# Tuning a nanobody against Cmr5

A methionine sits in one helix of Cmr5, with greasy leucine on one side and polar asparagine on the other. What should a binder offer such a mixed surface? Our target is this type III-B CRISPR-associated protein from Pseudomonadota, and our binder is a nanobody. Every structure and binding effect here comes from computation, not measurement.

Target sequence: MSNQTIAQQRAKHALQVVCGAKEYKEKSFCEYKRDEQKKLNSYIANLGPMILMNGLGQAAAFYRSNNNKEHKEVYEALADWLSQPGRPYAGSKDLMNAITSSSAAEYRLAQMEALAYLDWLKKFGKAFLIREEDSAPETAEAIEEGDK

Starting nanobody: QVQLQESGGGLVQAGGSLRLSCAASGHTFSIYPVGWFRQAPGKEREFVGAIRWDSGSTSYADSVKDRFTISRDNAKNTVYLEMNNLKPEDTAVYYCAAVVIITDEDGDEEPAVYWGQGTQVTVSS

Here is the predicted structure of the unmutated complex.
């Protein structure tokens, strides 16, 4: 049956963005070039902590204002999710306008939902996209002086 | 390159206090917000709190609100986490993180998050 939880809906949307069947856009992230995938993965991983440290509004503005296309793609994935039916900014055409015109209660809900969604996007990015040389704190156990 | 170094961790009894430091260094270093995160064994890293470098305003996770205080010393380029009334569930490796503006391969400036190596805090009963 079609009774999906919000968590399942988050995961479905994130998977479609990363390597889905074009329901999000004509090109999923895993169809990008290898170096572009590294950037996407890094920017996905950074956005959650940035929201936690600086708030949704400033984090989103950072990604939107950057002329780098990979920042824009991550911004648009988050914006698209938050505008889905039943999400805090349902029907919105522009995330920054929604953020600046919404109530404090809506903003708090959007920030919580953004963090939950980005957790799934990060997991799928790690699973399916080319990653940067990994020095993430959770896996930084050894100096990766290496071969390459 | 930005480097973050945590210090001040250790063993403390429940109800005790501890102050962690996060010192930053780097020639291209530009700190915007600085945050504290922690990771207990077998759990995912969680947010503890942050301070905005420009305004000095702070925010905290609900689990540590009113027990933990974040402050900064601009002259020393250092952020502190003062932890009071510690509980066994506060046991974790504590990491500081900073938002930094770096220049990417294409010459564009972009925000990134840099992490310290962590300092162990153990709260015993």
């Amino acid at each position: 049956m079609s009774n999906q939880t919000i968590a399942q809906q988050r995961a479905k949307h994130a998977l479609q963005v990363v390597c889905g069947a074009k329901e999000y856009k004509e090109k999923s992230f895993c169809e990008y070039k290898r170096d572009e995938q590294k950037k996407l993965n890094s920017y996905i991983a950074n956005l959650g902590p940035m929201i936690l440290m600086n708030g949704l509004g400033q984090a989103a503005a950072f990604y939107r204002s950057n002329n780098n296309k990979e920042h824009k793609e991550v911004y648009e994935a988050l914006a698209d999710w938050l505008s889905q039916p039943g999400r805090p900014y349902a029907g919105s055409k522009d995330l920054m306008n929604a953020i600046t015109s919404s109530s404090a209660a809506e903003y708090r809900l959007a920030q919580m939902e953004a963090l939950a969604y980005l957790d799934w996007l990060k997991k799928f990015g790690k699973a399916f996209l080319i990653r940067e040389e990994d020095s993430a704190p959770e896996t930084a156990e050894a100096i990766e002086e290496g071969d390459k | 390159q930005v480097q973050l170094q945590e210090s001040g961790g250790g063993l403390v009894q429940a109800g005790g206090s501890l102050r962690l430091s996060c010192a930053a260094s780097g020639h291209t270093f530009s700190i915007y917000p600085v945050g504290w995160f922690r990771q207990a064994p077998g759990k995912e890293r969680e947010f503890v709190g942050a301070i905005r470098w420009d305004s000095g305003s702070t925010s905290y996770a609900d689990s540590v609100k009113d027990r933990f205080t974040i402050s900064r010393d601009n002259a020393k380029n250092t952020v502190y986490l003062e932890m009071n009334n510690l509980k066994p569930e506060d046991t974790a490796v504590y990491y500081c993180a900073a938002v930094v503006i770096i220049t990417d391969e294409d010459g564009d400036e972009e925000p990134a998050v840099y992490w310290g190596q962590g300092t162990q805090v153990t709260v015993s009963s």

Numbering runs sequentially along each chain, not by an antibody scheme. Each mutant is built on the incumbent, the best design so far, and compared with it. The starting nanobody cannot be placed reliably on Cmr5, so its contacts are unknown.

## The nanobody's binding loops

What happens if Arg52Leu trades a positive charge in CDR2 for a hydrophobic branch? Predicted affinity decreases. The mutant has no dependable pose either, so contacts cannot tell us why.

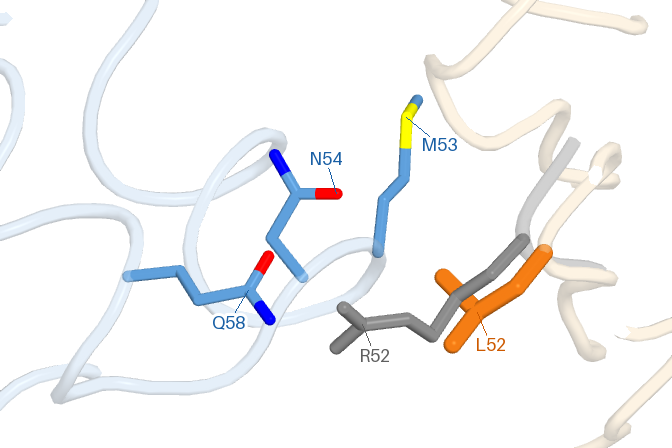
Arg52Leu with target Met53, Asn54 and Gln58; in close-ups the old side chain is gray, the new one orange and target residues blue. In every panel, a dashed line is a polar contact in that particular model; the text goes by what most predictions agree on, which may be fewer bonds.

Can CDR1 spare a hydroxyl, as Tyr32Phe asks of it? Predicted affinity falls. The ring can no longer hydrogen-bond, but with the placement unresolved we cannot name a lost partner.

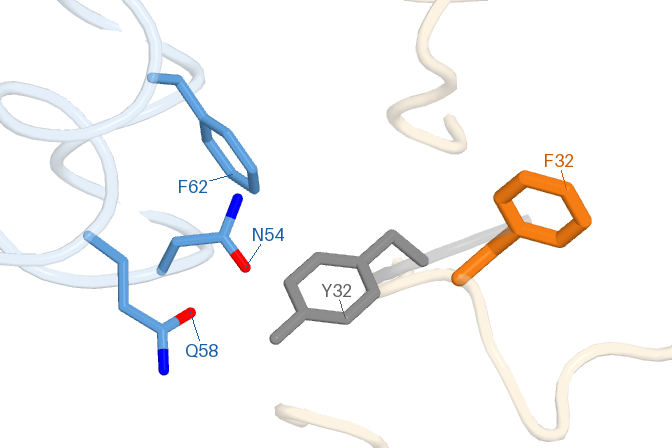
Tyr32Phe with target Asn54, Gln58 and Phe62.

Would a small polar side chain suit CDR2, through Arg52Thr? This too lowers predicted affinity, and the pose stays uncertain.

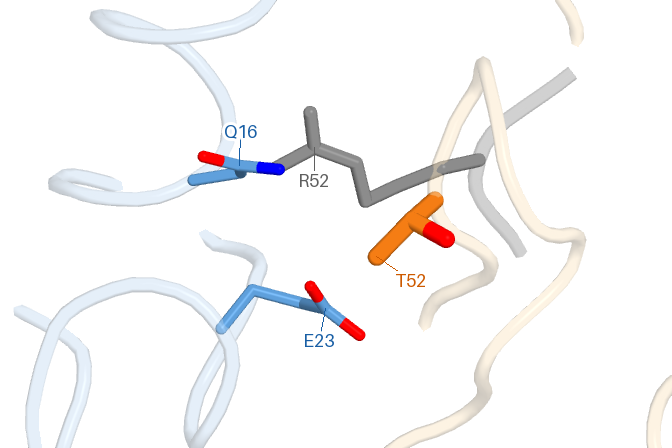
Arg52Thr with target Gln16 and Glu23, the old binder overlaid on the new pose.

What about Pro111Leu, which frees the CDR3 backbone from proline's ring? Predicted affinity drops. Proline may help shape the loop, though no trustworthy structure supports that.

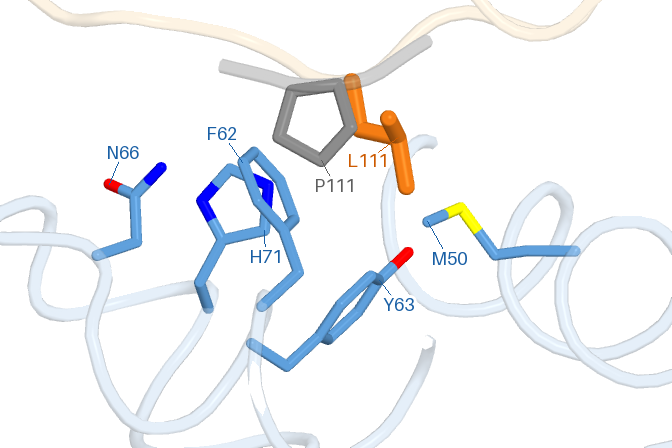
Pro111Leu with target Met50, Phe62, Tyr63, Asn66 and His71.

How does CDR3 take Glu109Thr/Val113Gln, removing a charge and making a hydrophobic position polar? The pair decreases predicted affinity. No clear binding mode emerges, and we cannot divide the blame.

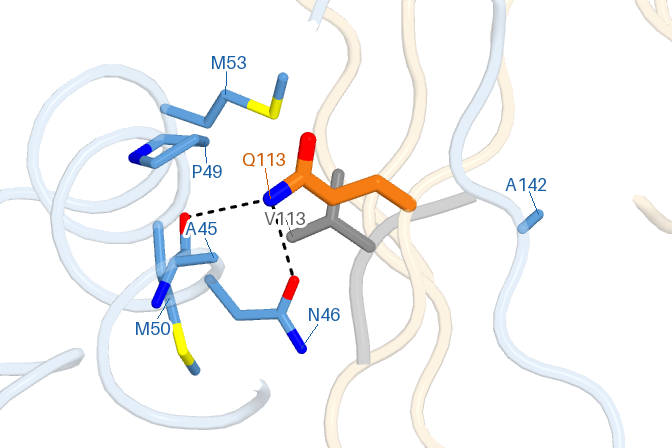
Val113Gln with target Asn46, Pro49, Met50 and Met53.

Is there a place in CDR1 for the larger, polar ring of Pro33His? Predicted affinity goes down, with no reliable contacts to explain it.

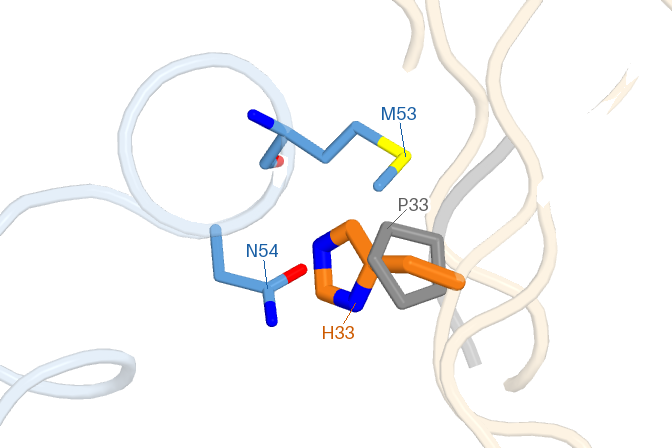
Pro33His with target Met53 and Asn54.

Suppose Ala112Val adds a little bulk to CDR3: what follows? A decrease in predicted affinity. Branching near the backbone may constrain the loop, but the complex remains unresolved.

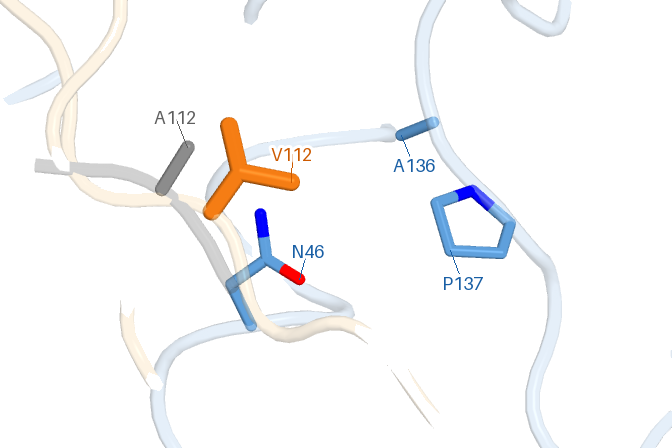
Ala112Val with target Asn46, Ala136 and Pro137.

What if Arg52Leu/Glu110Ala removes opposite charges from CDR2 and CDR3? Predicted affinity declines, again without a credible pose. Leucine already lost alone, so we learn little about the alanine.

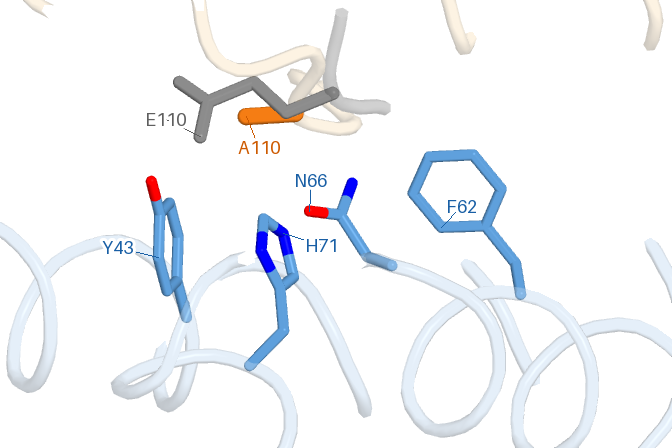
Glu110Ala with target Tyr43, Phe62, Asn66 and His71.

How does a branched hydrocarbon fare in CDR1, with Pro33Ile? Predicted affinity decreases, and the placement is still doubtful. Isoleucine and histidine are both larger than proline, so size may be the shared problem.

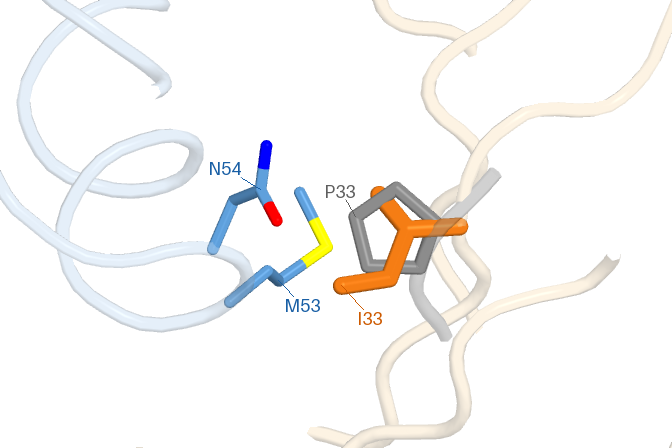
Pro33Ile with target Met53 and Asn54.

Could the acidic CDR3 use a positive charge, from Pro111Lys? The mutant has lower predicted affinity and no settled position on the target.

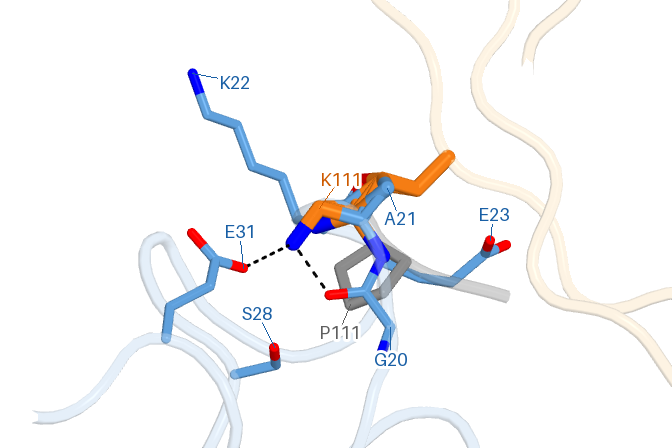
Pro111Lys with target Lys22, Glu23 and Glu31, the old binder overlaid on the new pose.

What comes of Tyr32Phe/Asp108Asn, pairing the CDR1 hydroxyl loss with a neutralized CDR3 acid? Predicted affinity falls, as it does with Tyr32Phe alone. The pose is too uncertain to show what asparagine contributes.

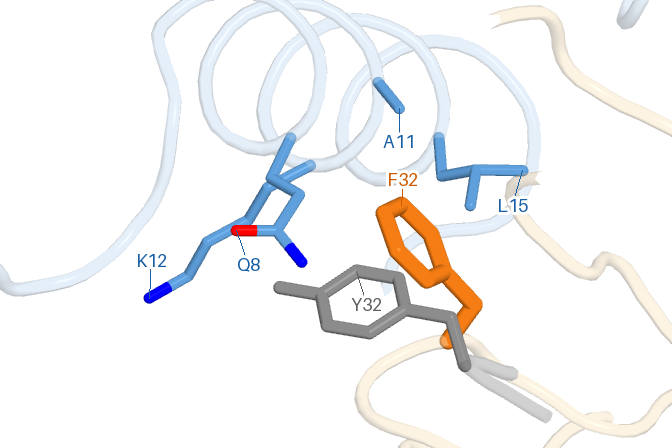
Tyr32Phe with target Gln8, Lys12 and Leu15, the old binder overlaid on the new pose.

And if Ser59Tyr/Ala112Gln enlarges side chains in both CDR2 and CDR3? Down goes predicted affinity, with no reliable pose to separate their effects. The starting sequence remains the incumbent.

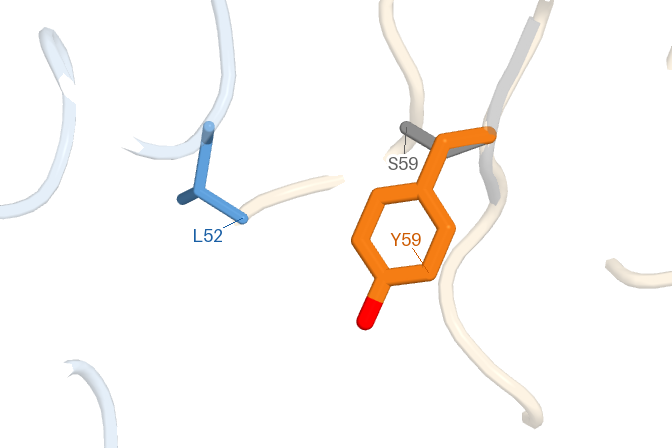
Ser59Tyr with target Leu52, the old binder overlaid on the new pose.

## The far end of CDR3

What does Ala112Gly do, removing a methyl group from CDR3? Predicted affinity increases, and this mutant becomes the incumbent. We now have a credible pose, in which Gly112 just grazes target Asn46 and Met50. Such faint contact suggests an indirect benefit: glycine may let the loop bend or approach the helix more closely. That would fit the losses in both mutants with larger residues here.

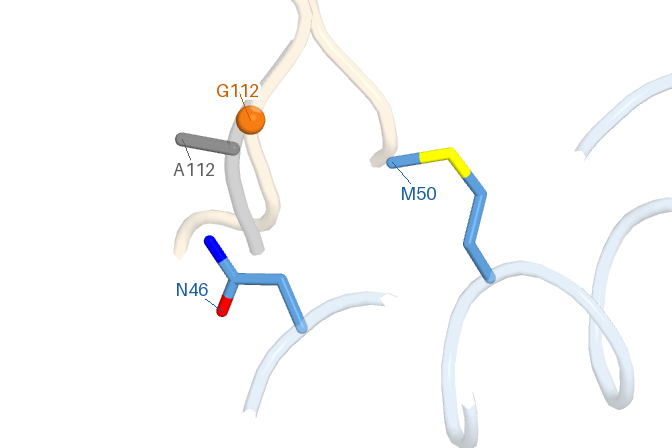
Ala112Gly with target Asn46 and Met50.

Next, what of Glu110Gly/Val113Ile? In the incumbent, Glu110 hydrogen-bonds to target Tyr43, while Val113 rests against target Asn46 and Met53. Predicted affinity rises, and both substitutions are kept.

Gly110 gives up the hydrogen bond and only brushes target Asn66 and His71. Ile113 retains valine's partners and also reaches Pro49 and Met50, nonpolar surfaces suited to its extra carbon. Elsewhere, binder Asp104 and Asp106 form salt bridges with target Lys39, and binder Pro111 meets target Tyr63, while binder Ile101 leaves target Phe62. Better packing and a rearranged loop could both contribute, so neither substitution gets sole credit.

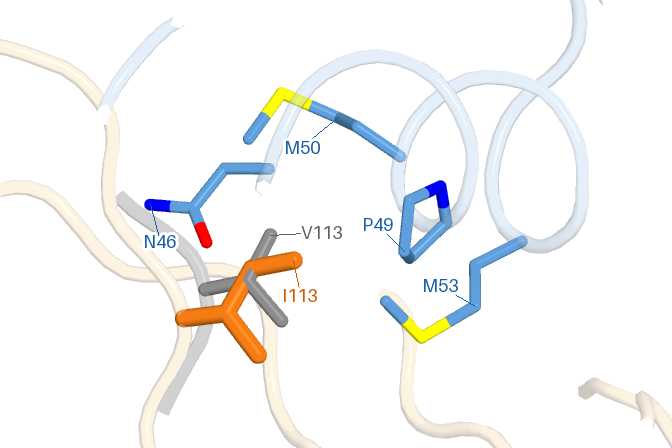
Val113Ile with target Asn46, Pro49, Met50 and Met53.

## Around target Met53, Asn54 and Phe62

Binder Pro33 lies against target Met53 and Asn54, so what happens with Pro33Ser? Predicted affinity increases greatly, and we carry serine forward. It hydrogen-bonds to Asn54, and neighbouring binder Tyr32 now packs against target Phe62. The gain comes despite binder Glu109 losing a backbone hydrogen bond to target Asn66, and Ile113 slipping off Met53.

The position probably wants something both small and polar. Histidine can also hydrogen-bond, yet it lost, as did isoleucine, although both were tried in the starting sequence.

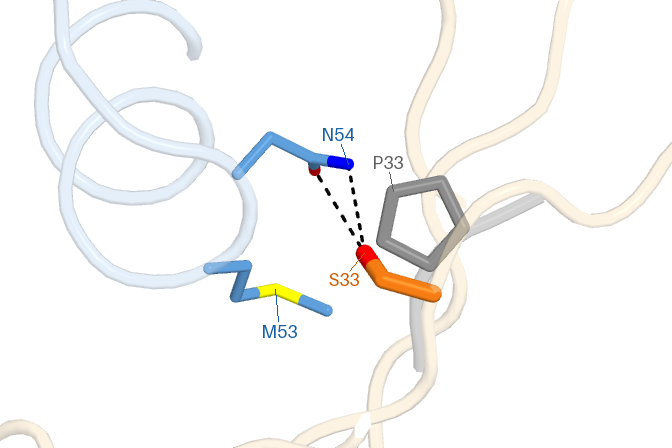
Pro33Ser with target Met53 and Asn54.

What will Pro111Arg do, given that this CDR3 proline nestles among target Met50, Phe62, Tyr63 and His71? Predicted affinity is essentially unchanged, and the incumbent stays. Of those partners arginine keeps only Phe62, adding a hydrogen bond to target Ser65.

The pose shifts too. Binder Tyr32 packs against target Asn54 and hydrogen-bonds to Gln58, binder Trp115 hydrogen-bonds to target Asn46, and binder Ala97 leaves Met53. New polar contacts may simply offset lost packing. Like leucine and lysine earlier, arginine offers no advantage over proline.

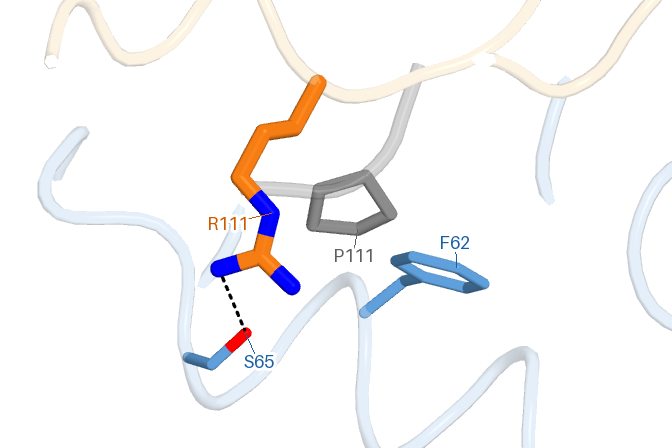
Pro111Arg with target Phe62 and Ser65, the old binder overlaid on the new pose.

Gly35, in CDR1, makes only glancing contact with target Met53; how does Gly35Ser fare? Predicted affinity decreases sharply, and the pose is no longer reliable. The incumbent stands. Glycine may leave room that the methionine needs, or serine may disturb the nanobody's own packing. A residue with little contact can still matter a great deal.

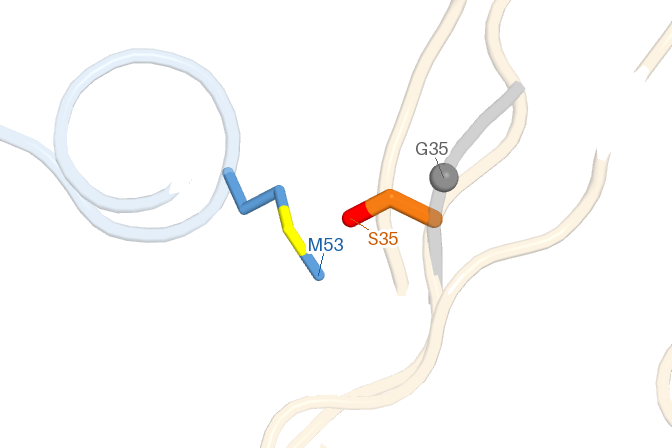
Gly35Ser with target Met53.

What about Arg52Gln/Gly110Asp? Binder Arg52 only skims target Met53, Asn54 and Gln58, and Gly110 lightly touches target Asn66. The pair increases predicted affinity and is kept. Gln52 hydrogen-bonds to the backbone of Met53, while Asp110 still just grazes Asn66.

The pose shifts, giving Tyr32 and Trp115 the same new contacts seen with Pro111Arg. Ala97 leaves Met53, and Pro111 leaves Met50 and Tyr63. Glutamine's amide may reach a backbone partner that arginine misses here and that shorter threonine or nonpolar leucine could not engage. Yet those earlier mutants had a different background, and nothing isolates glutamine from aspartate.

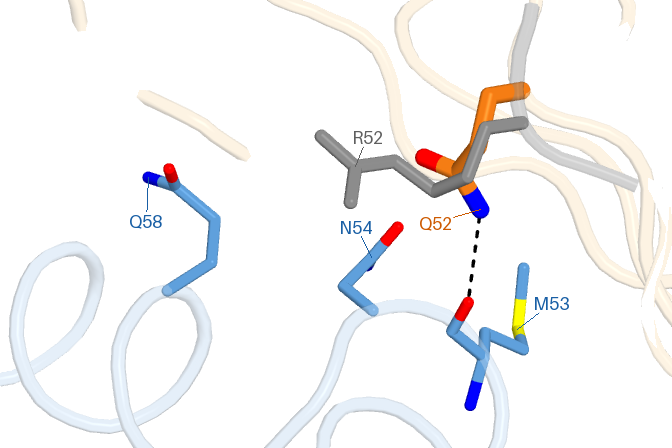
Arg52Gln with target Met53, Asn54 and Gln58.

## The whole interface

The best design overall carries Pro33Ser/Arg52Gln/Glu110Asp/Ala112Gly/Val113Ile relative to the start. Its predicted affinity is far higher, and its interface is modelled with confidence.

Final nanobody: QVQLQESGGGLVQAGGSLRLSCAASGHTFSIYSVGWFRQAPGKEREFVGAIQWDSGSTSYADSVKDRFTISRDNAKNTVYLEMNNLKPEDTAVYYCAAVVIITDEDGDEDPGIYWGQGTQVTVSS

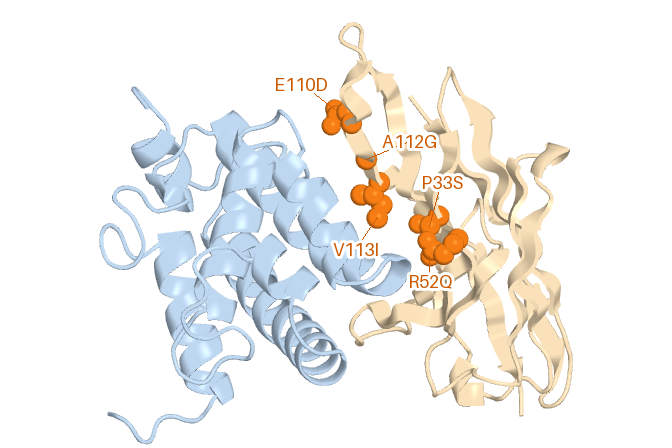
The final complex, with the target pale blue, the binder pale orange and side chains that differ from the start as orange spheres.

So what does Cmr5 want? The predictions favor nonpolar cover over its helical patch of Pro49, Met50, Leu52, Met53 and Phe62. Binder Phe37, Phe47, Ala50 and Val99 surround Met53, with Phe37 and Phe47 coming from the framework. Ile113 covers Met50, Trp115 lies on Pro49, and Tyr32, Val99, Ile101 and Pro111 gather around Phe62.

Around that patch, they favor well-placed hydrogen bonds: small Ser33 to target Asn54, Tyr32 to Gln58, Gln52 to the Met53 backbone, Trp115 to Asn46 and Asp108 to Asn67. Binder Glu44 forms a salt bridge with target Lys122 but also sits near the like charge of Asp119, a trade-off no mutant tests.

Finally, the predictions favor glycine at binder positions 35 and 112, and give no reason to replace Pro111. They argue against a side chain at 35 and, more tentatively because those poses are uncertain, against bulk at 33 or 112, leucine or threonine at 52, and removing the hydroxyl of Tyr32.